# A nanobody against a scytalone dehydratase-like protein

This site posed a mixed chemical problem. Methionines and aromatic rings offered surface to bury, but they lay among acidic side chains and loop backbone that needed water or polar partners. The target was a scytalone dehydratase-like domain-containing protein from leotiomyceta, and the binder was a nanobody, numbered sequentially along its chain.

Target sequence: MVAPKQPAPEDVIGCQAAMFEWAESYDTKDWDRFLRNAAPTLHIDYRAFMDKYWEAIPREEFIEMVKDPGFLGNPRVKSQHFVGVSKFEQEAEDYIIGTHQMRVTHQRYKDDDLTEVQRRGHASGNSTVHYRKIDGIWKWAGLLPGIRWKEHEFDKIFYTYD

Starting nanobody: DVQLQASGGGSVQAGGSLRLSCVASQNVSNFFRIGWYRQVPGSQRERVALINFKIPYYAGSVEGRFTISRDNAKNSIYLQMNNLKPEDSAVYYCRAKDSGDYWGQGTQVTVSS

Backbone model:
């Protein structure tokens, strides 16, 4: 019987740093920051969102979807990816799986001056994140989103943009 | 290279129904956004319906009458159009998006009173 190995503390700190860089890149729309923090290919399980699973999608291809103006690239939508208490499990020497309690808030504004709120929509749950150690640095390497519930107008946050 | 082939247009009397189809050269689950647009000569192309990450959106003029859907097994995108009105007459274009942006060639819908 083999129990999952708990990662060393310094590896946990490295994964936490990668998770922060991911959340910050999304919340500030700094896509170059995302790319510097991401592994070259990503394990993405979006079956809940679009019936699609990628074992190894290139990071450049993945971020084009995220930064689309009809999604998080919309300049009138602000987000905050709150990451709560997390659990980390060693899968291989250079591979860690994190499970993160999360709440993601969204605020959509009526105009580009970002003063009058049009819609609010939030999601709560947890997410599974993959981390890979590349050249001594833990990188964000994958995601399985886990939404437990949605609040307010979550389904309409990205409404109308192409 | 992704190719979209639209079909199902035609002539119908007001109150009738049509179902538009758009066959993709790839698995339609590869697209995070799929949609239908329409254009009347001399006007800008307008959005009719789309699915963005599984969430459907409709223009107010068609909500309740049109339904967008997809069938991943058939690599197809559909627009079910019920209770058609003369003002629905247009060329209808399917669109799909991943890291690229792809359009079908269009299919004519003509609704007579």
């Amino acid at each position: 019987m083999v129990a999952p190995k708990q990662p060393a503390p310094e590896d946990v700190i490295g994964c936490q740093a990668a998770m922060f860089e991911w959340a910050e890149s999304y919340d500030t729309k700094d896509w170059d920051r995302f790319l510097r923090n991401a592994a070259p290919t990503l394990h993405i399980d979006y079956r809940a969102f679009m019936d699609k699973y990628w074992e190894a999608i290139p990071r450049e291809e993945f971020i084009e979807m995220v930064k689309d103006p009809g999604f998080l690239g919309n300049p009138r939508v602000k987000s905050q990816h709150f990451v709560g208490v997390s659990k980390f499990e060693q899968e291989a020497e250079d591979y860690i799986i994190g499970t993160h309690q999360m709440r993601v808030t969204h605020q959509r504004y009526k105009d580009d001056d970002l003063t009058e709120v049009q819609r609010r929509g939030h999601a709560s749950g947890n997410s599974t994140v993959h981390y890979r150690k590349i050249d001594g640095i833990w990188k964000w390497a994958g995601l399985l989103p886990g939404i437990r519930w949605k609040e307010h107008e979550f389904d309409k946050i990205f409404y109308t943009y192409d | 290279d992704v190719q979209l082939q639209a079909s199902g247009g035609g002539s119908v009397q007001a109150g009738g129904s049509l179902r538009l189809s758009c066959v993709a050269s790839q698995n339609v689950s590869n697209f995070f956004r799929i949609g239908w647009y329409r254009q009347v000569p001399g006007s800008q192309r307008e959005r009719v319906a789309l699915i963005n990450f599984k969430i459907p959106y409709y223009a107010g003029s068609v909500e309740g009458r049109f339904t967008i859907s997809r069938d991943n097994a058939k690599n197809s995108i559909y627009l079910q159009m019920n209770n058609l009105k003369p003002e629905d007459s247009a060329v209808y274009y399917c669109r799909a998006k991943d890291s690229g942006d792809y359009w079908g060639q269009g299919t004519q819908v003509t609704v007579s009173s």

Every structure and every shift in binding was computed, and none was measured. Each mutant was made from the working design, the best so far, and compared with it.

Mutant 1. R33N and K54R changed two basic binder residues. R33, in CDR1, had formed a salt bridge with target D68 and a hydrogen bond to the G70 backbone. K54, in CDR2, had paired with target D51 and lain along the loop from R47 to M50. The substitutions were predicted to reduce affinity sharply. No reliable pose emerged. Lost charge or the bulkier arginine could have been responsible.

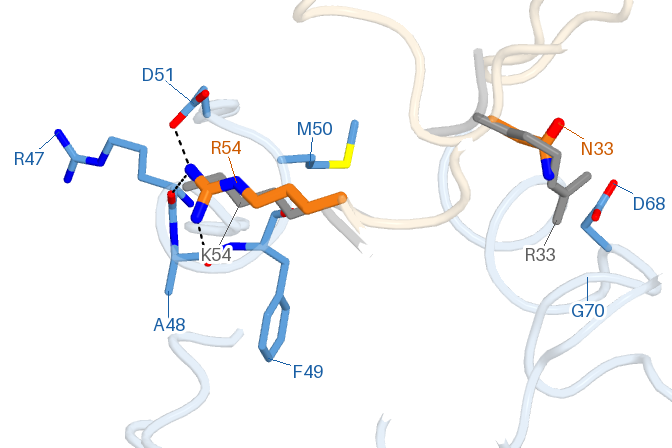
K54R and R33N near target F49, M50, D51, D68 and G70, with old side chains gray, new ones orange and target residues blue. In every panel, a dashed line is a polar contact in that particular model; a bond that most other predictions lack is treated as absent in the text.

Mutant 2. F53V and Y58L replaced two CDR2 rings. F53 had packed against target M50, M65 and F71, while Y58 had bonded to target Y159 through its backbone. Predicted binding was far inferior, and the complex could not be modelled with confidence. Valine was plausibly too short for the hydrophobic patch, though Y58L may have contributed.

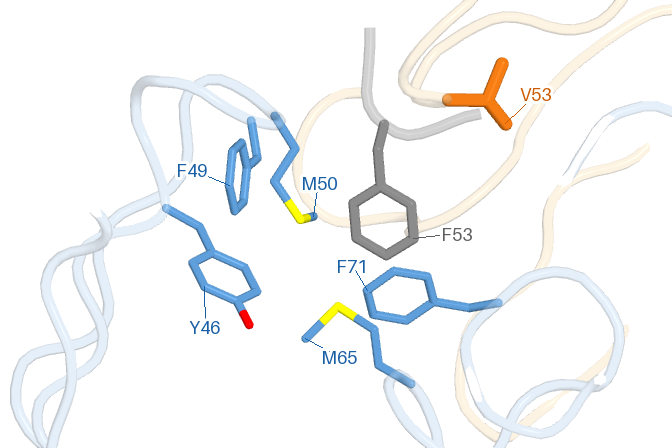
F53V, overlaid on the earlier pose, with target M50, M65 and F71.

Mutant 3. R33F alone exchanged the arginine that had held target D68 and G70 for a ring. The modelled complex appeared much less stable and had no dependable pose. In these surroundings, phenylalanine apparently could not make up for the lost polar bonds.

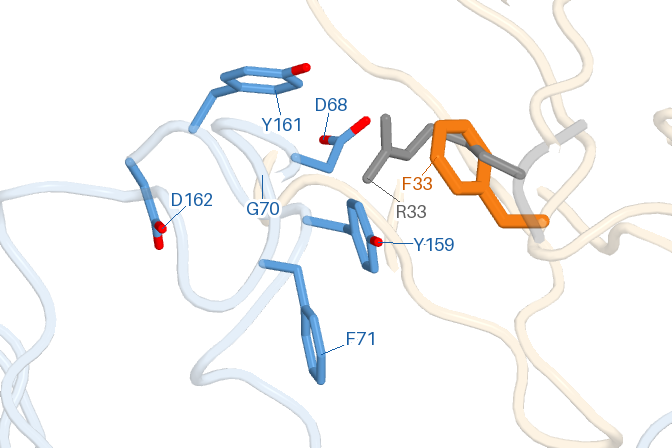
R33F with target D68, G70, F71 and Y159.

Mutant 4. N52F and F53I changed adjacent CDR2 residues. N52 had hydrogen-bonded to the target's G70 backbone, and F53 had covered its methionine patch. Predicted recognition was much poorer, with no trustworthy pose. Shrinking F53 was again a suspect, but the changes could not be separated.

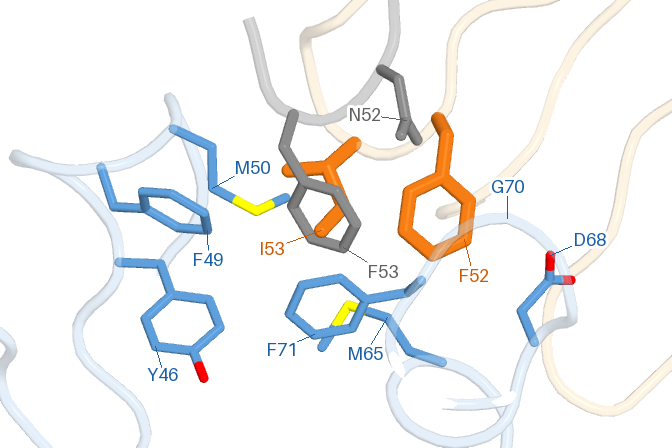
F53I and N52F with target M50, M65, G70 and F71.

Mutant 5. N30Q lengthened a CDR1 residue that had hydrogen-bonded to target K52, and I55Y enlarged a CDR2 residue resting on target D155. The pair was predicted to reduce affinity. Y55 gained a hydrogen bond to D155, but Q30 only grazed the target, and binder S29, R70 and N72 all lost target D51. Those losses probably outweighed the new bond.

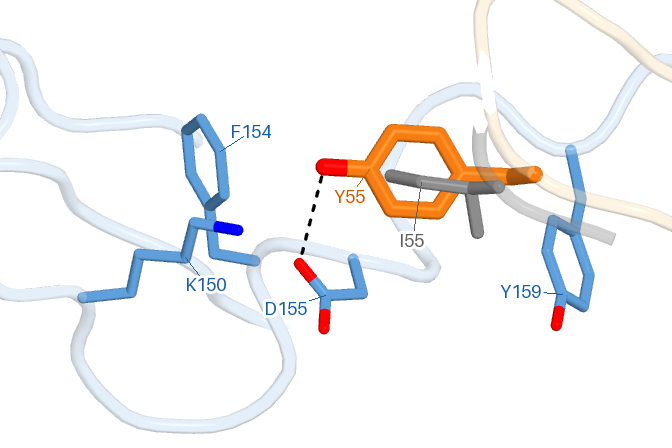
I55Y with target K150, F154, D155 and Y159.

Mutant 6. A59M changed a CDR2 residue with no steady contact, and R95S a CDR3 residue that had brushed target D162. Computed binding was superior, and this became the working design. M59 packed on target Y161 and binder L50 gained target Y159, although binder R47 lost its bond to the target's T160 backbone. S95 made no steady contact. Covering the tyrosines may have helped, but neither change was tested alone.

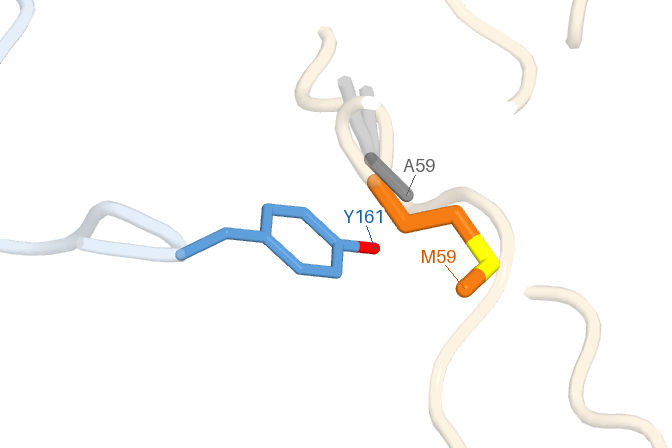
A59M with target Y161.

Mutant 7. Y57H altered a CDR2 ring that had packed on target Y159 and Y161 and bonded to the D155 backbone. The modelled complex appeared more stable, so the change was kept. H57 still lay against Y159, and its backbone now hydrogen-bonded to Y161. The smaller ring may have let the chains settle closer.

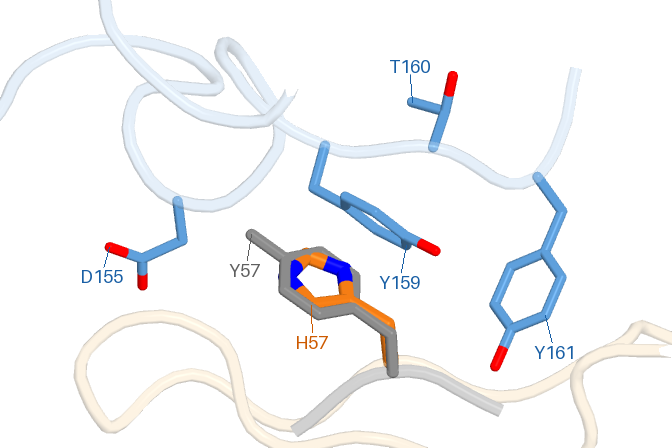
Y57H with target D155, Y159, T160 and Y161.

Mutant 8. K54H and K97H replaced the lysines that had formed salt bridges with target D51 and D68, from CDR2 and CDR3 respectively. Predicted recognition was far poorer, and no convincing pose was found. Histidine, shorter and mostly uncharged, probably could not maintain those bridges.

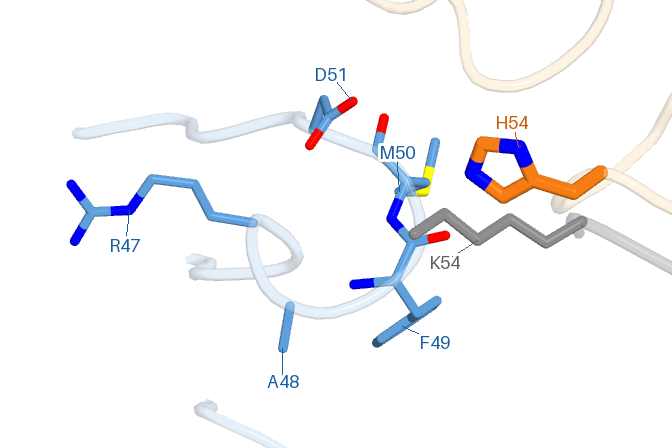
K54H with target R47, A48, F49, M50 and D51.

Mutant 9. R33Q removed the arginine that paired with target D68 and now also touched Y159. H57Y restored tyrosine where histidine had engaged target Y159 and Y161. Together they were predicted to reduce affinity greatly. Q33 scarcely reached D68, Y57 resumed its old contacts, and binder N52 lost target Y159. Giving up a salt bridge while undoing a favorable change likely explained the drop.

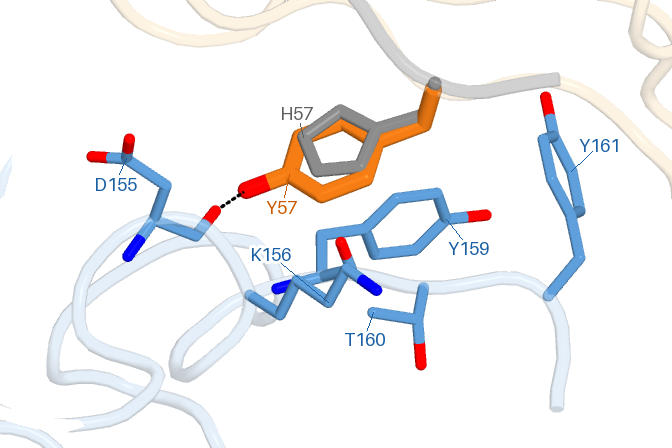
H57Y with target D155, Y159, T160 and Y161.

Mutant 10. R33F and N52F replaced the binder's polar links to target D68 and G70, both from residues that also touched Y159. Predicted binding was superior, and the pair entered the working design. F33 packed on target Y159, and F52 on F71, F158 and Y159, while binder K97 still paired with D68. Each change had appeared in an earlier losing mutant. Here the rings may have completed an aromatic cluster together, although the intervening changes and the retention of F53 could also have mattered.

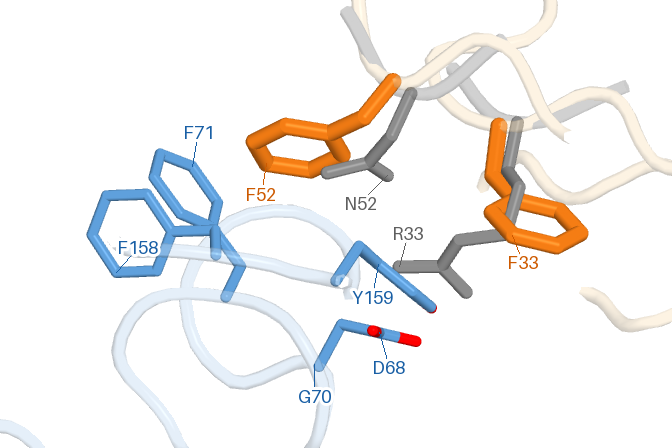
N52F and R33F with target D68, G70, F71, F158 and Y159.

Mutant 11. F52Y added a hydroxyl within that cluster, and I55V trimmed the residue lying on target D155. The modelled complex appeared far less stable. V55 kept its contact, and Y52 hydrogen-bonded to target D68 and the G70 and F71 backbone. However, binder H57 lost a bond to target F158, and binder K97 one to Y159. Accommodating the hydroxyl may have disturbed its neighbors, though I55V could have shared the blame.

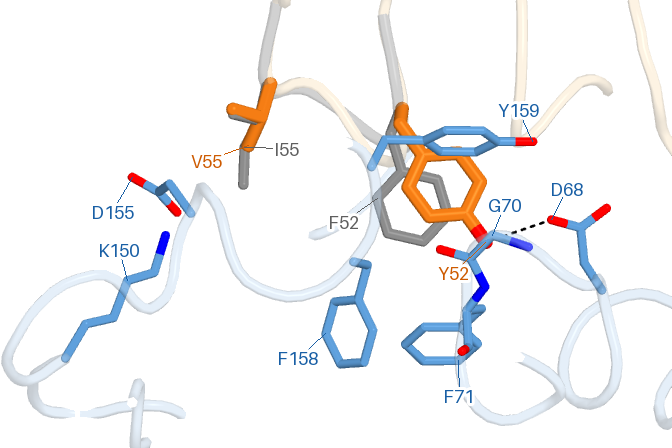
F52Y and I55V with target D68, G70, F71, D155 and F158.

Mutant 12. F31Y in CDR1 and Y58E in CDR2 changed residues that had only skimmed target M50 and Y161, respectively. Predicted recognition was much poorer, with no credible pose. Such light contacts did not explain the result, though added negative charge may have suited this acidic site badly.

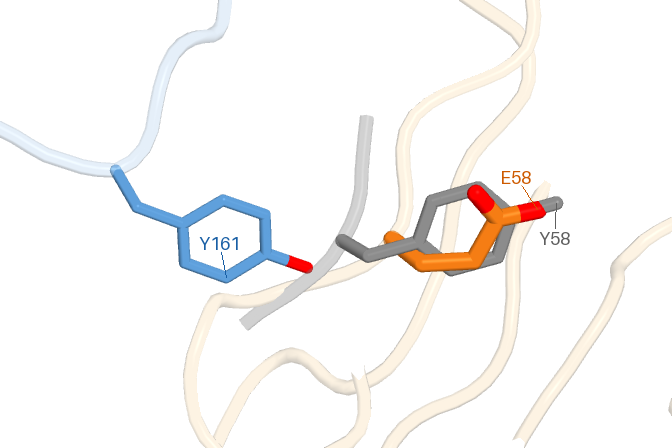
Y58E, overlaid on the earlier pose, with target Y161.

Mutant 13. F33N and M59A shrank the side chains resting on target Y159 and Y161. They were predicted to reduce affinity substantially. N33 still touched Y159, but A59 hardly reached Y161, and binder R47 and V48 lost their backbone bonds to that tyrosine. Thinner packing probably loosened this end of the interface.

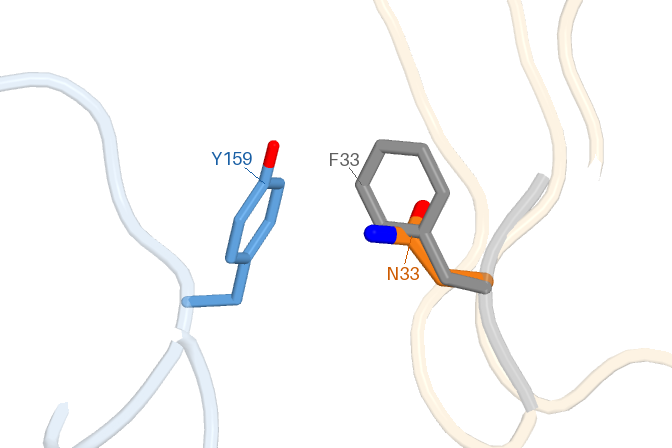
F33N with target Y159.

Mutant 14. F32L and F52T removed two rings. F32, in CDR1, had packed on target M50, M65 and D68, and F52 on the aromatic cluster. Computed binding was far inferior, and the pose was uncertain. The smaller residues presumably left hydrophobic surface uncovered.

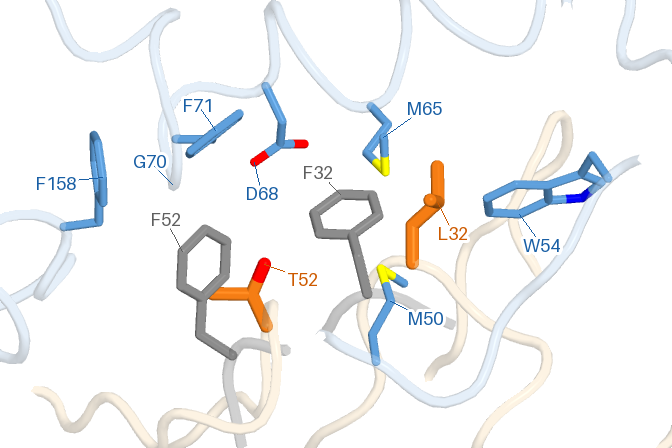
F32L and F52T with target M50, M65, D68, F71 and F158.

Mutant 15. S29F enlarged a CDR1 residue beside target D51, and Y58G removed a side chain that had grazed target Y161. The modelled complex appeared much less stable and lacked a reliable pose. Phenylalanine may have crowded D51, or glycine may have made CDR2 too flexible.

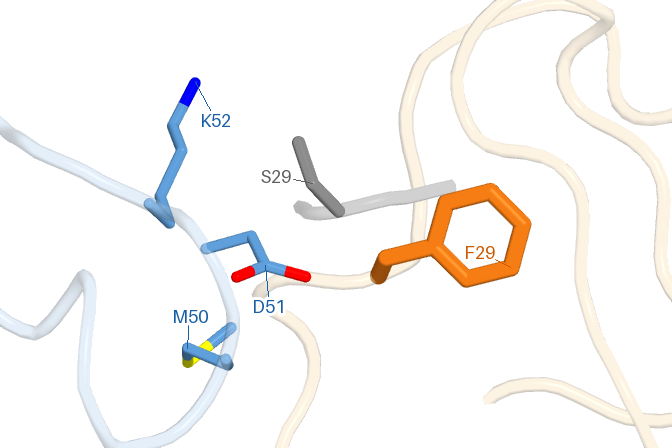
S29F, overlaid on the earlier pose, with target M50, D51 and K52.

Mutant 16. S99D changed a CDR3 serine that had rested on target E61. Predicted recognition was poorer. D99 lay against target E61 and E64, and binder H57 lost its bond to the target's D155 backbone. Repulsion between carboxylates was the likely cause.

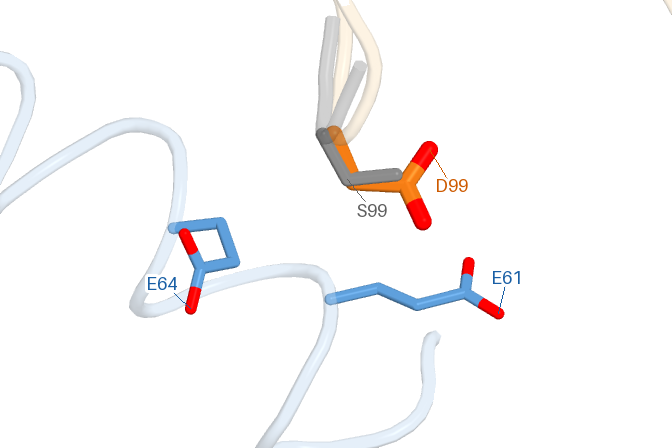
S99D with target E61 and E64.

Mutant 17. I34V shortened a CDR1 residue with no steady target contact. It was predicted to be about neutral for affinity and was not kept. V34 also stayed clear of the target. Binder H57 again lost its bond to target D155, which suggested that this bond mattered little.

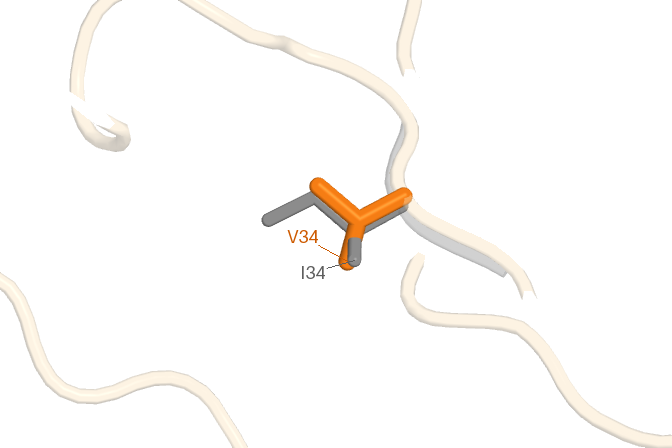
I34V, with no target residue close enough to draw.

The best design overall was mutant 10, carrying R33F, N52F, Y57H, A59M and R95S. It was predicted to bind far better than the starting nanobody, and its interface was modelled with confidence.

Final nanobody: DVQLQASGGGSVQAGGSLRLSCVASQNVSNFFFIGWYRQVPGSQRERVALIFFKIPHYMGSVEGRFTISRDNAKNSIYLQMNNLKPEDSAVYYCSAKDSGDYWGQGTQVTVSS

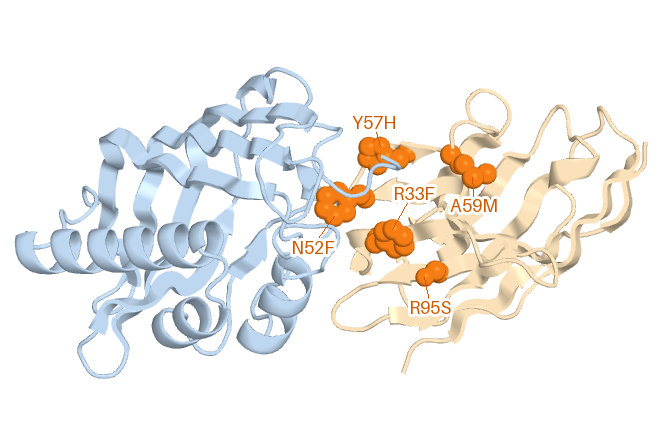
The final complex, with the target pale blue, the binder pale orange and side chains that differ from the start as orange spheres.

The predictions favored an aromatic core with charged partners around it. Binder F32 and F53 covered target M50 and M65, while F33 and F52, introduced together, met the cluster of target F71, F158 and Y159. Histidine was preferred to tyrosine at binder position 57, and a long hydrophobic residue at 59 seemed to suit target Y161. Binder K54 and K97 supplied positive charge for target D51 and D68, with small polar residues at binder 29, 30 and 72 beside target D51 and K52.

The predictions disfavored an acid at binder position 99, and losing R33 while position 52 remained asparagine. Mutants that shrank the core rings, replaced the lysines, put tyrosine at 52 or removed Y58 also fared badly, though each of those warnings rested on paired changes.